# Nanobody substitutions against a putative pterin-4-alpha-carbinolamine dehydratase

A tyrosine stands on a helix of the target, a putative pterin-4-alpha-carbinolamine dehydratase from Nonomuraea, with acidic and basic side chains around it. This patch is the site addressed by a nanobody binder. All structures and binding outcomes described here come from computation, not experiment.

Target sequence: MWTQHDNEIRRTVEAPDFLTAIRIVDEIAVEAERLNHHPDIDIRWRKLHLVLTTHDAGGLTDLDYRLAEIIDGIAAKHGA

Starting nanobody: QVQLVESGGGPVEAGGSLRLSCAASGRTDGLFAMAWFRQAPGKEREFLSVLYWSLGLTSIADSVKGRFTMSRDPAKITVYLQMNGLKPEDTAVYYCAAKDTVSASNYRRVSPDYDWGQGTQVTVSS

Predicted complex (target, then binder):
């Protein structure tokens, strides 16, 4: 589901429809603000292309994996 | 608290292989990550590998990449460290660690958020 590259992890979330994709983004945003750690989000209709990295660390940290776990939970809640 | 029991250490000849195991018990709901560290005499603990439990993703330190791999058995709540091509400089006490909290720390550093096992000795002879 998440793929690991040298300095980042990536996932594509496919929602049932566009409105649900936006709801997923809104819920991710709440959690990202709470952690003060934010993904790159590219919205293509009902597909969300997500990228996580920690720029200050020059790569991946526990925060990236923590937020990935949270995103998986949000996606699962919405049938994605 | 999570209780961690390492096993599989011992003496091994250079070029040999060992598989370390670490079984987790106690309060394991909410487990975030399990990791392997090692400590050679007179040195600080060195990060080797981490497995993020719910994701199944692993990361491994550059110094042992290609020789060491980490895996898990979810049913036994157990992680493994497969060590191949062992060298005398791999001689150390190997520690299993686990945590259920997130920190801003780089996963390659010792963190106070970890629960630690007692360690298992690996001794690589020339």
């Amino acid at each position: 589901m998440w793929t690991q590259h040298d300095n980042e992890i990536r996932r594509t979330v496919e929602a049932p429809d566009f409105l649900t994709a936006i709801r997923i983004v809104d819920e991710i945003a709440v959690e990202a603000e709470r952690l003060n750690h934010h993904p790159d989000i590219d919205i293509r209709w009902r597909k969300l292309h997500l990228v996580l990295t920690t720029h200050d660390a020059g790569g991946l940290t526990d925060l990236d994996y923590r937020l990935a776990e949270i995103i998986d939970g949000i996606a699962a809640k919405h049938g994605a | 608290q999570v209780q961690l029991v390492e096993s599989g250490g011992g003496p091994v000849e250079a070029g040999g292989s060992l598989r370390l195991s670490c079984a987790a018990s106690g309060r394991t709901d909410g487990l975030f990550a399990m990791a392997w560290f090692r400590q050679a005499p007179g040195k600080e603990r060195e990060f080797l590998s981490v497995l993020y439990w719910s994701l199944g993703l692993t990361s491994i330190a550059d110094s042992v990449k290609g020789r060491f791999t980490m895996s898990r058995d979810p049913a036994k709540i157990t992680v493994y460290l497969q060590m191949n091509g062992l060298k005398p400089e791999d001689t150390a006490v190997y520690y299993c660690a686990a945590k259920d909290t997130v920190s801003a720390s780089n996963y390659r550093r010792v963190s106070p958020d970890y629960d630690w096992g007692q360690g298992t000795q690996v001794t690589v002879s020339s």

Numbering runs sequentially along each chain, without an antibody scheme. The tyrosine is the target's Y65, and its helical neighbours are D62, R66, A68 and E69. In the starting binder, F32 of CDR1 lies across D62, Y65 and R66. From CDR2, Y52 and S54 hydrogen-bond to D62 and E69 respectively, L55 and L57 rest against Y65, and the T58 backbone bonds to the target's Q4. From CDR3, K99 forms a salt bridge with D62. Every substitution below is in the binder, and each mutant is built on and compared with the running best.

## CDR2 along the helix

The first mutant combines Y to M at position 52, S to R at position 54 and L to I at position 57, and its predicted affinity declines. M52 still touches the target's Y65 but loses the hydrogen bond to D62, while I57 keeps its contact with Y65. R54 forms a salt bridge with E69 but also approaches the like-charged R66. The binder's N106 and R108 gain bonds to the target's L60 backbone, evidently without compensating.

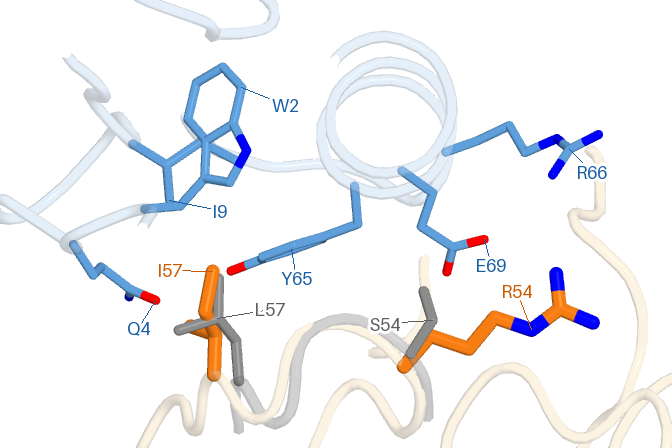
L to I at position 57 and S to R at position 54 near the target's Y65, R66 and E69, with old side chains gray, new ones orange and target residues blue. In every panel, a dashed line is a polar contact in that particular model; only those that persist from model to model count as bonds in the text.

If Y to H at position 52 is made alone, the binder is expected to bind worse. Histidine stays against Y65 but, in this setting, makes no hydrogen bond to D62. That loss plausibly outweighs new contacts from the binder's L57 to W2 and I9, and from its S59 to Q4.

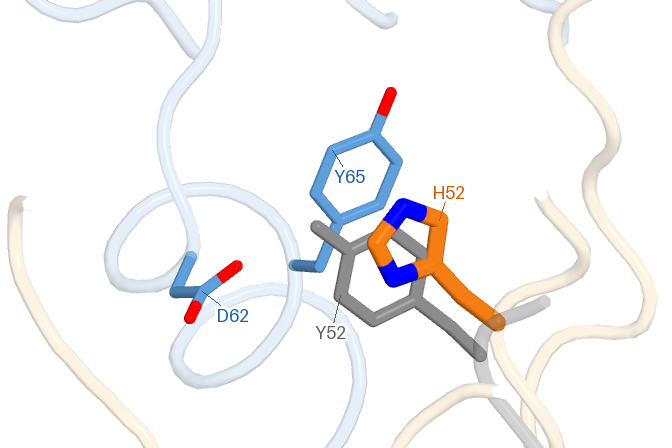
Y to H at position 52, with the target's D62 and Y65.

With S to K at position 54, modelled recognition of the target is better. Lysine gives up serine's hydrogen bond to E69 and simply lies against that residue. No salt bridge appears, so the contacts do not explain the gain, although a positive charge near the glutamate may help. This mutant becomes the running best.

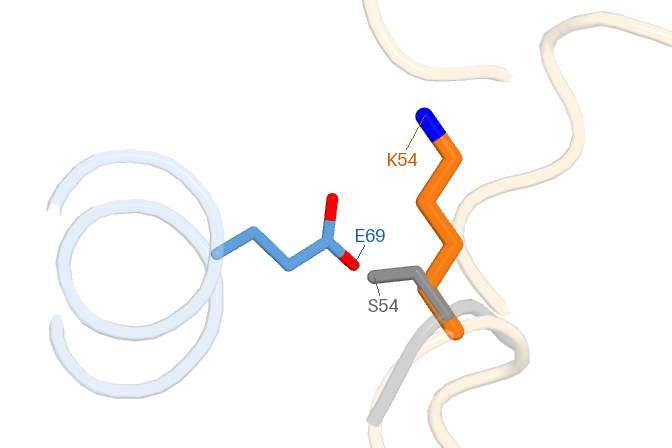
S to K at position 54, with the target's E69.

## CDR3 and the charged surface

The mutant with T to E at position 101, N to P at position 106 and R to K at position 109 is predicted to lose affinity. T101 rests on the target's R66, whereas E101 sits near E69, where like charges should repel. P106 trades a glancing contact with D62 for L35 and L63. K109 lacks arginine's hydrogen bond to the target's L60 backbone, and the binder's T58 loses its bond to Q4.

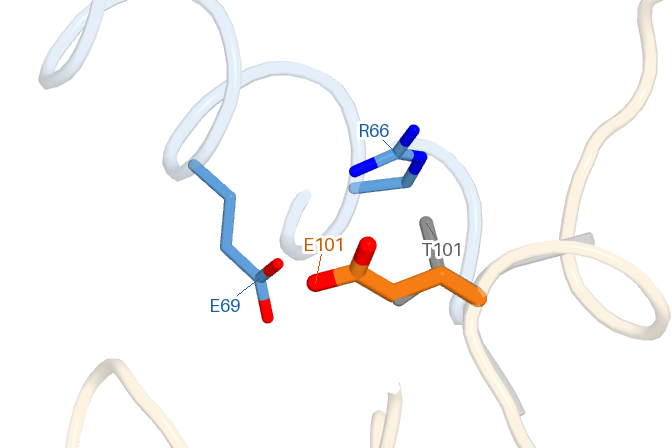
T to E at position 101, with the target's R66 and E69.

The mutant with only R to K at position 109 is predicted to bind less strongly. The charge is conserved, but the bond to L60 again disappears. The binder shifts, with its Y52 no longer pressed against D62 and its Y107 leaving L63, and these losses may account for the decline.

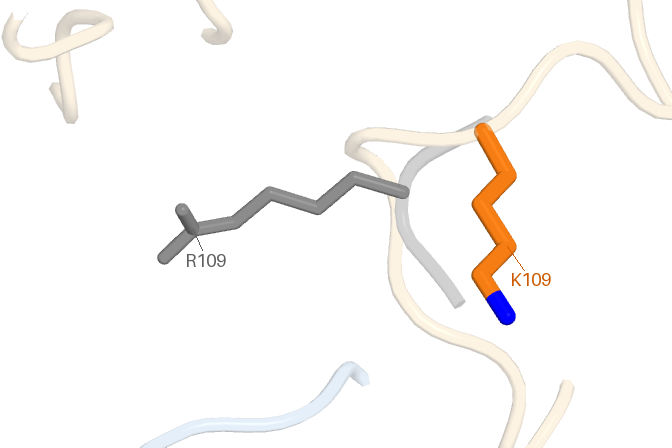
R to K at position 109, with the old binder overlaid on the new pose and no target residue close enough to draw.

The remaining pair, T to E at position 101 and N to P at position 106, is also expected to give a looser binder than the running best. E101 again exchanges contact with R66 for proximity to E69, and P106 meets the target's I70 as the binder moves. Charge repulsion is a reasonable suspect, but the proline's effect cannot be separated from it.

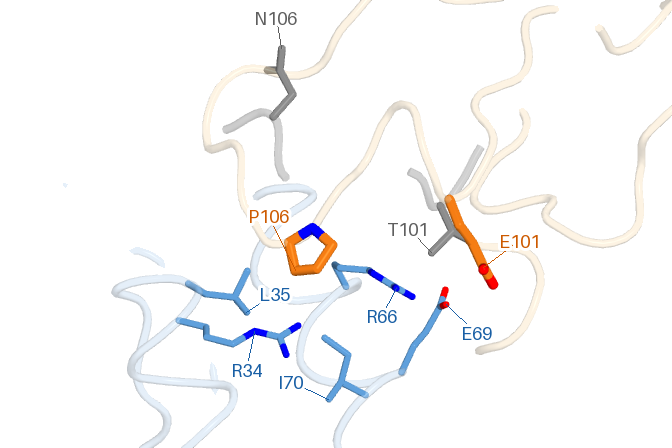
T to E at position 101 and N to P at position 106, with the target's R34, L35, R66, E69 and I70.

## The rim of the tyrosine patch

For Y to R at position 52, L to K at position 55 and S to R at position 59, computed affinity falls steeply. No reliable binding arrangement emerges. The mutant replaces both the ring that bonds to D62 and the leucine covering Y65, A68 and E69, and adds a long side chain where serine grazes Q4 and Y65. Three new positive charges may be too much for this partly nonpolar patch.

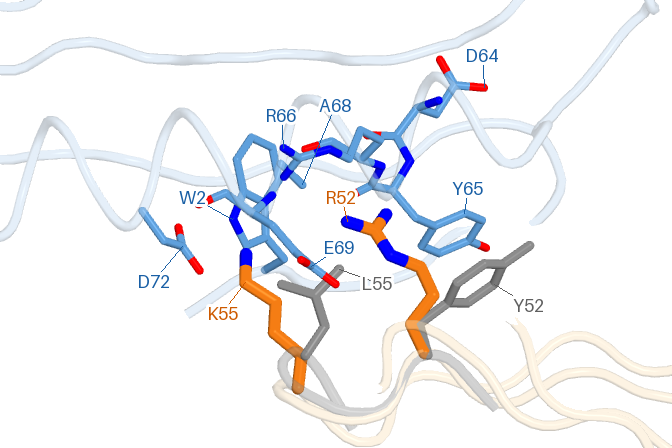
L to K at position 55 and Y to R at position 52, overlaid on the earlier design's pose, with target residues including Y65, R66, A68 and E69.

If L to Y at position 55, A to Y at position 104 and R to Y at position 109 are made together, the binder is expected to bind far worse. Its placement on the target becomes uncertain. Bulky rings replace the leucine over Y65, a small alanine against R66 and the arginine bonded to L60, so crowding is plausible, though no single position can be blamed.

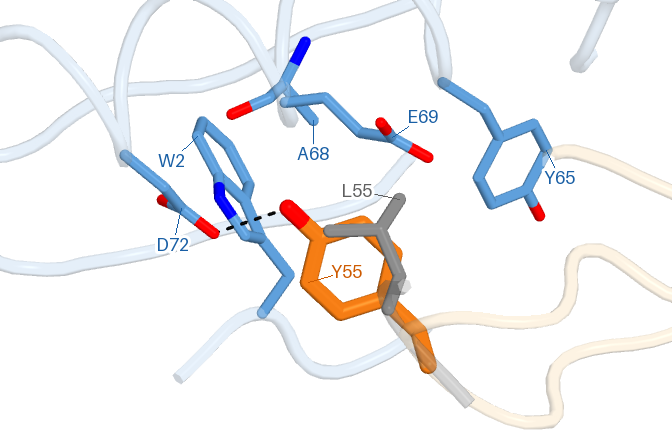
L to Y at position 55, with the target's W2, Y65, A68, E69 and D72.

## The length of CDR3

With V to P at position 102, predicted recognition is essentially unchanged. Valine has no persistent target contact in the running best, while proline settles against R66. The loop appears to tolerate the rigid ring, but the substitution is not retained.

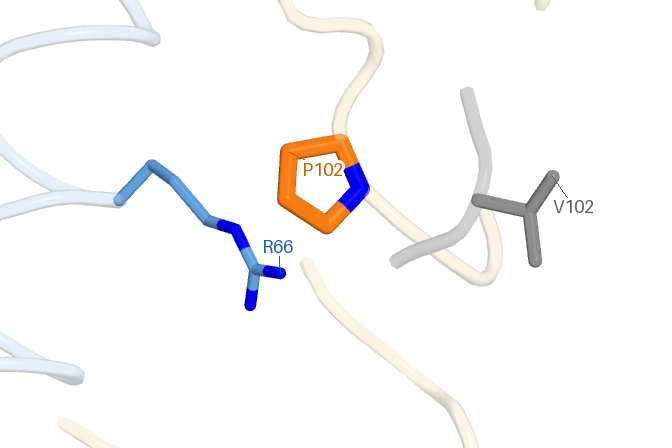
V to P at position 102 beside the target's R66, with the old binder overlaid on the new pose.

Pairing R to D at position 108 with R to K at position 109 raises the predicted affinity. Neither new residue holds a lasting contact: the faint approach of R108 to D62 and the bond from R109 to L60 both go. Instead the binder repositions, its D100 backbone bonding to R66 and its V102 meeting D62 and L63. Because K109 alone is unfavorable, D108 seems to make the difference, perhaps indirectly through the loop's charge or shape. Both substitutions enter the running best.

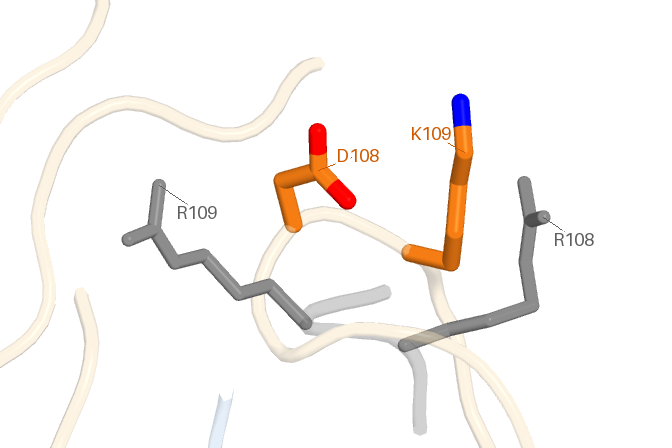
R to D at position 108 and R to K at position 109, with the old binder overlaid on the new pose and no target residue close enough to draw.

## CDR1 and the contacts around it

The mutant with F to I at position 32 is expected to bind much less strongly. Phenylalanine spans the target's D62, Y65, R66 and E69 in the running best, and with isoleucine no dependable complex is modelled. Hydrophobicity alone therefore seems insufficient, since a branched side chain cannot reproduce the broad, flat ring.

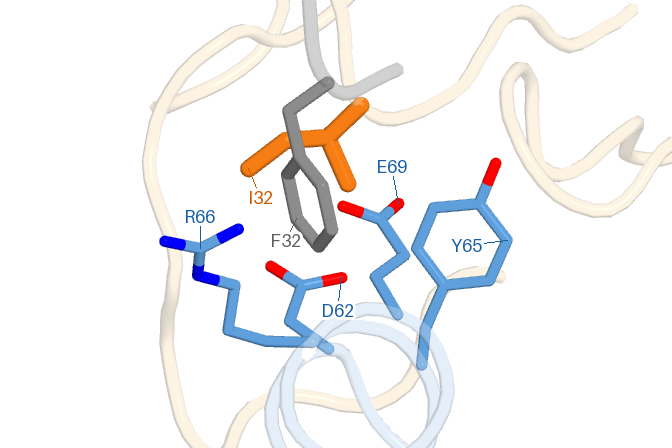
F to I at position 32, with the target's D62, Y65, R66 and E69.

F to E at position 32 is likewise predicted to be far looser than the running best. Again the binder has no well-defined placement. Glutamate could in principle pair with R66, but it removes the ring and would put a negative charge between D62 and E69.

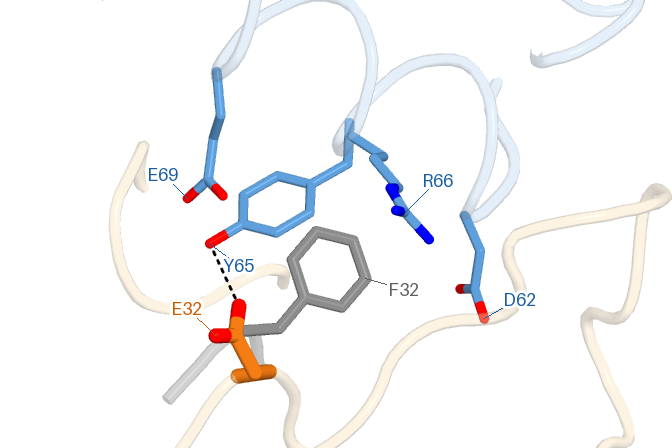
F to E at position 32, with the target's D62, Y65, R66 and E69.

For S to D at position 59, modelled affinity declines. Serine brushes Q4 and Y65, and aspartate brushes only Q4. The binder shifts, losing the D100 bond to R66 and the close fit of Y52 and V102 against D62. A charge at this edge may thus disturb contacts well beyond it.

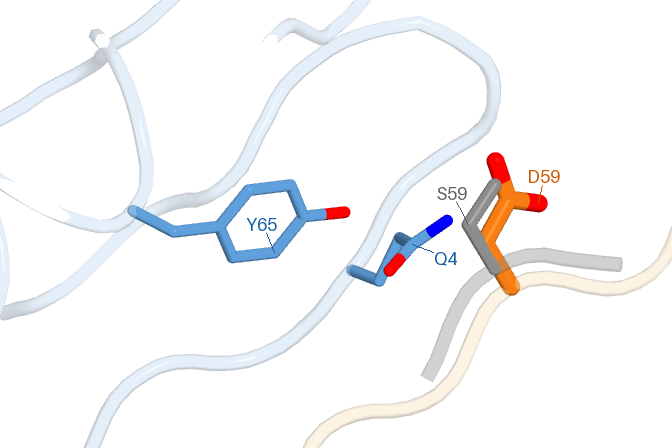
S to D at position 59, with the target's Q4 and Y65.

If L to S at position 55 and Y to N at position 107 are made, binding is expected to be much worse. Small, polar S55 no longer covers Y65, A68 and E69, and N107 touches L63 instead of T61. As the binder moves, D100 loses its bond to R66 and V102 leaves D62 and L63. Reduced nonpolar coverage at either substituted position could be responsible.

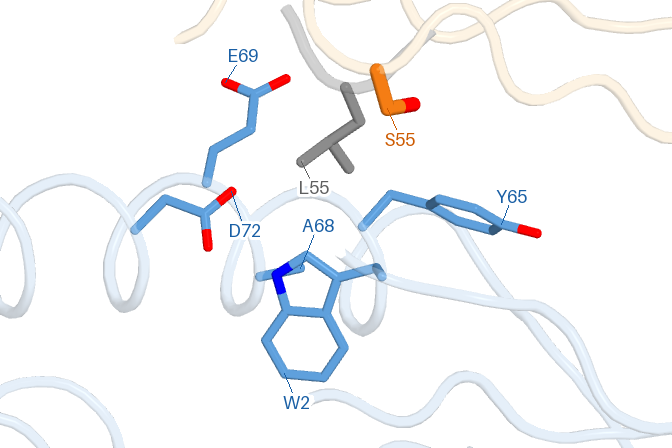
L to S at position 55, with the target's W2, Y65, A68, E69 and D72.

With F to W at position 32, L to R at position 55 and T to M at position 58, computed recognition is far poorer. The complex cannot be modelled with confidence. Larger side chains replace two residues that cover Y65 and the one whose backbone bonds to Q4, so the fit may fail in several places.

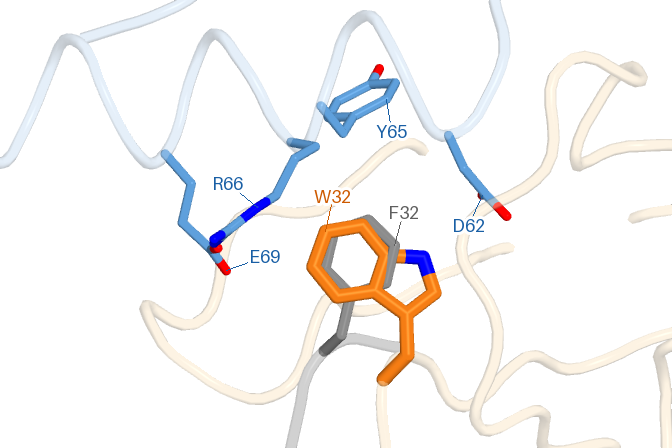
F to W at position 32, with the target's D62, Y65, R66 and E69.

Combining F to M at position 32, L to V at position 55 and L to E at position 57 causes a large drop in predicted affinity. No convincing bound arrangement remains. All three original residues touch Y65, and L57 also reaches the target's I9. Removing a ring, shortening one leucine and replacing the other with an acid presumably dismantles this nonpolar cover.

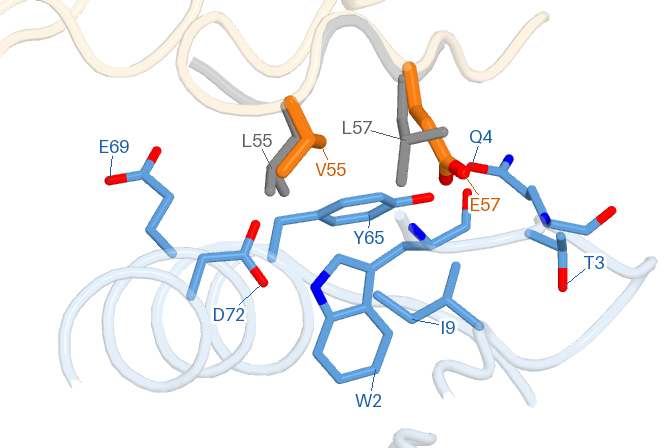
L to V at position 55 and L to E at position 57, overlaid on the earlier design's pose, with target residues including W2, I9, Y65 and E69.

## Around the target's D62 and R66

The mutant with Y to H at position 52, T to E at position 101 and V to P at position 102 is predicted to bind more strongly. H52 now hydrogen-bonds to D62 while touching Y65. E101 forms a salt bridge with R66, which threonine only grazes, and P102 lies against D62 and R66, giving up L63. The binder's S59 gains bonds to Q4 and Y65, and its N106 bonds to the D62 backbone. None of these substitutions helps in its earlier setting, which suggests that they depend on one another or on D108 and K109. All three are carried forward.

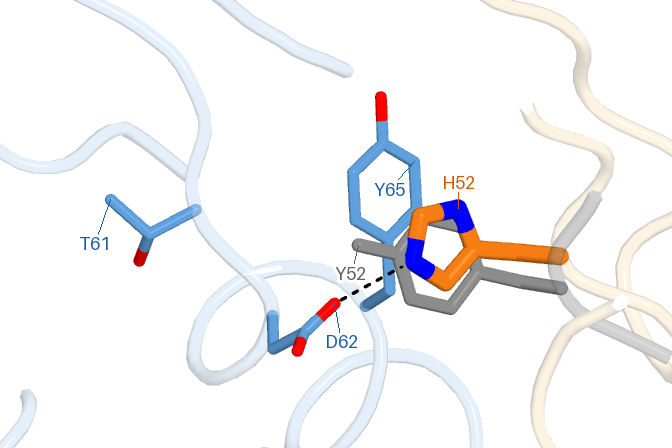
Y to H at position 52, with the target's T61, D62 and Y65.

D to W at position 100 leaves the computed affinity on par with that of the running best. Aspartate makes only marginal contact with R66, and tryptophan bonds to it through the backbone, which requires no particular side chain. The large ring appears to add little and is not kept.

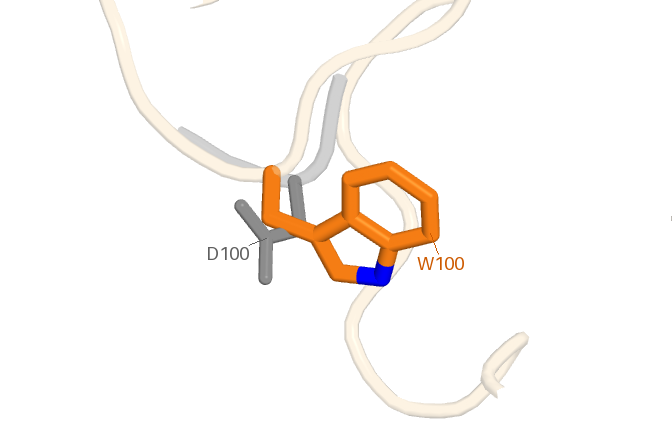
D to W at position 100, with no target residue close enough to draw.

For F to Y at position 32 with T to Y at position 58, predicted affinity falls sharply. Y32 gains a hydrogen bond to D62 but loses contact with R66, and the binder's H52 loses its own bond to D62, possibly through competition. Y58 only skims Q4, without the former backbone bond. New contacts from L57 to I9 and Y107 to D62 do not compensate, and either substitution could drive the loss.

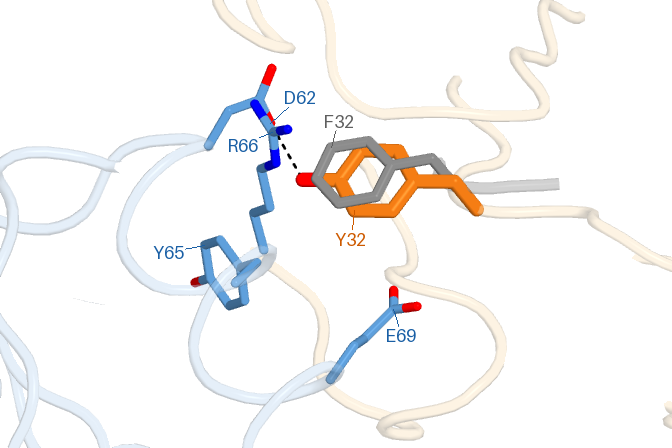
F to Y at position 32, with the target's D62, Y65, R66 and E69.

## What the target asks of a binder

The best design overall carries H52, K54, E101, P102, D108 and K109. It is predicted to bind far better than the starting nanobody, with a confidently modelled interface.

Final nanobody: QVQLVESGGGPVEAGGSLRLSCAASGRTDGLFAMAWFRQAPGKEREFLSVLHWKLGLTSIADSVKGRFTMSRDPAKITVYLQMNGLKPEDTAVYYCAAKDEPSASNYDKVSPDYDWGQGTQVTVSS

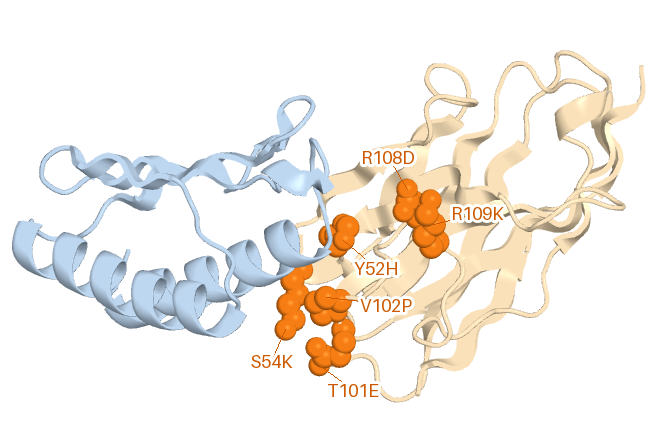
The final complex, with the target pale blue, the binder pale orange and side chains that differ from the start shown as orange spheres.

The predictions favor a nonpolar cover over the target's Y65, built from phenylalanine at binder position 32 and leucines at 55 and 57. The evidence is firmest for F32, since the leucines change only alongside other residues. Around this cover, the target's D62 takes a hydrogen bond from a ring at 52, a salt bridge from K99 and further bonds from S103 and N106. Its R66 meets E101 and P102, E69 suits lysine at 54, and T61 supports Y107. At the edge, Q4 bonds to the T58 backbone and to a small, neutral S59.

The predictions argue against replacing F32, against an acid at 59, and against combinations that shrink, enlarge or add charge to the leucines. Histidine at 52, glutamate at 101 and lysine at 109 are favored only in suitable company, with K109 accompanied by D108. Because opposite charges lie close together on this helix, the modelled interface favors an acid that reaches R66 while staying clear of E69.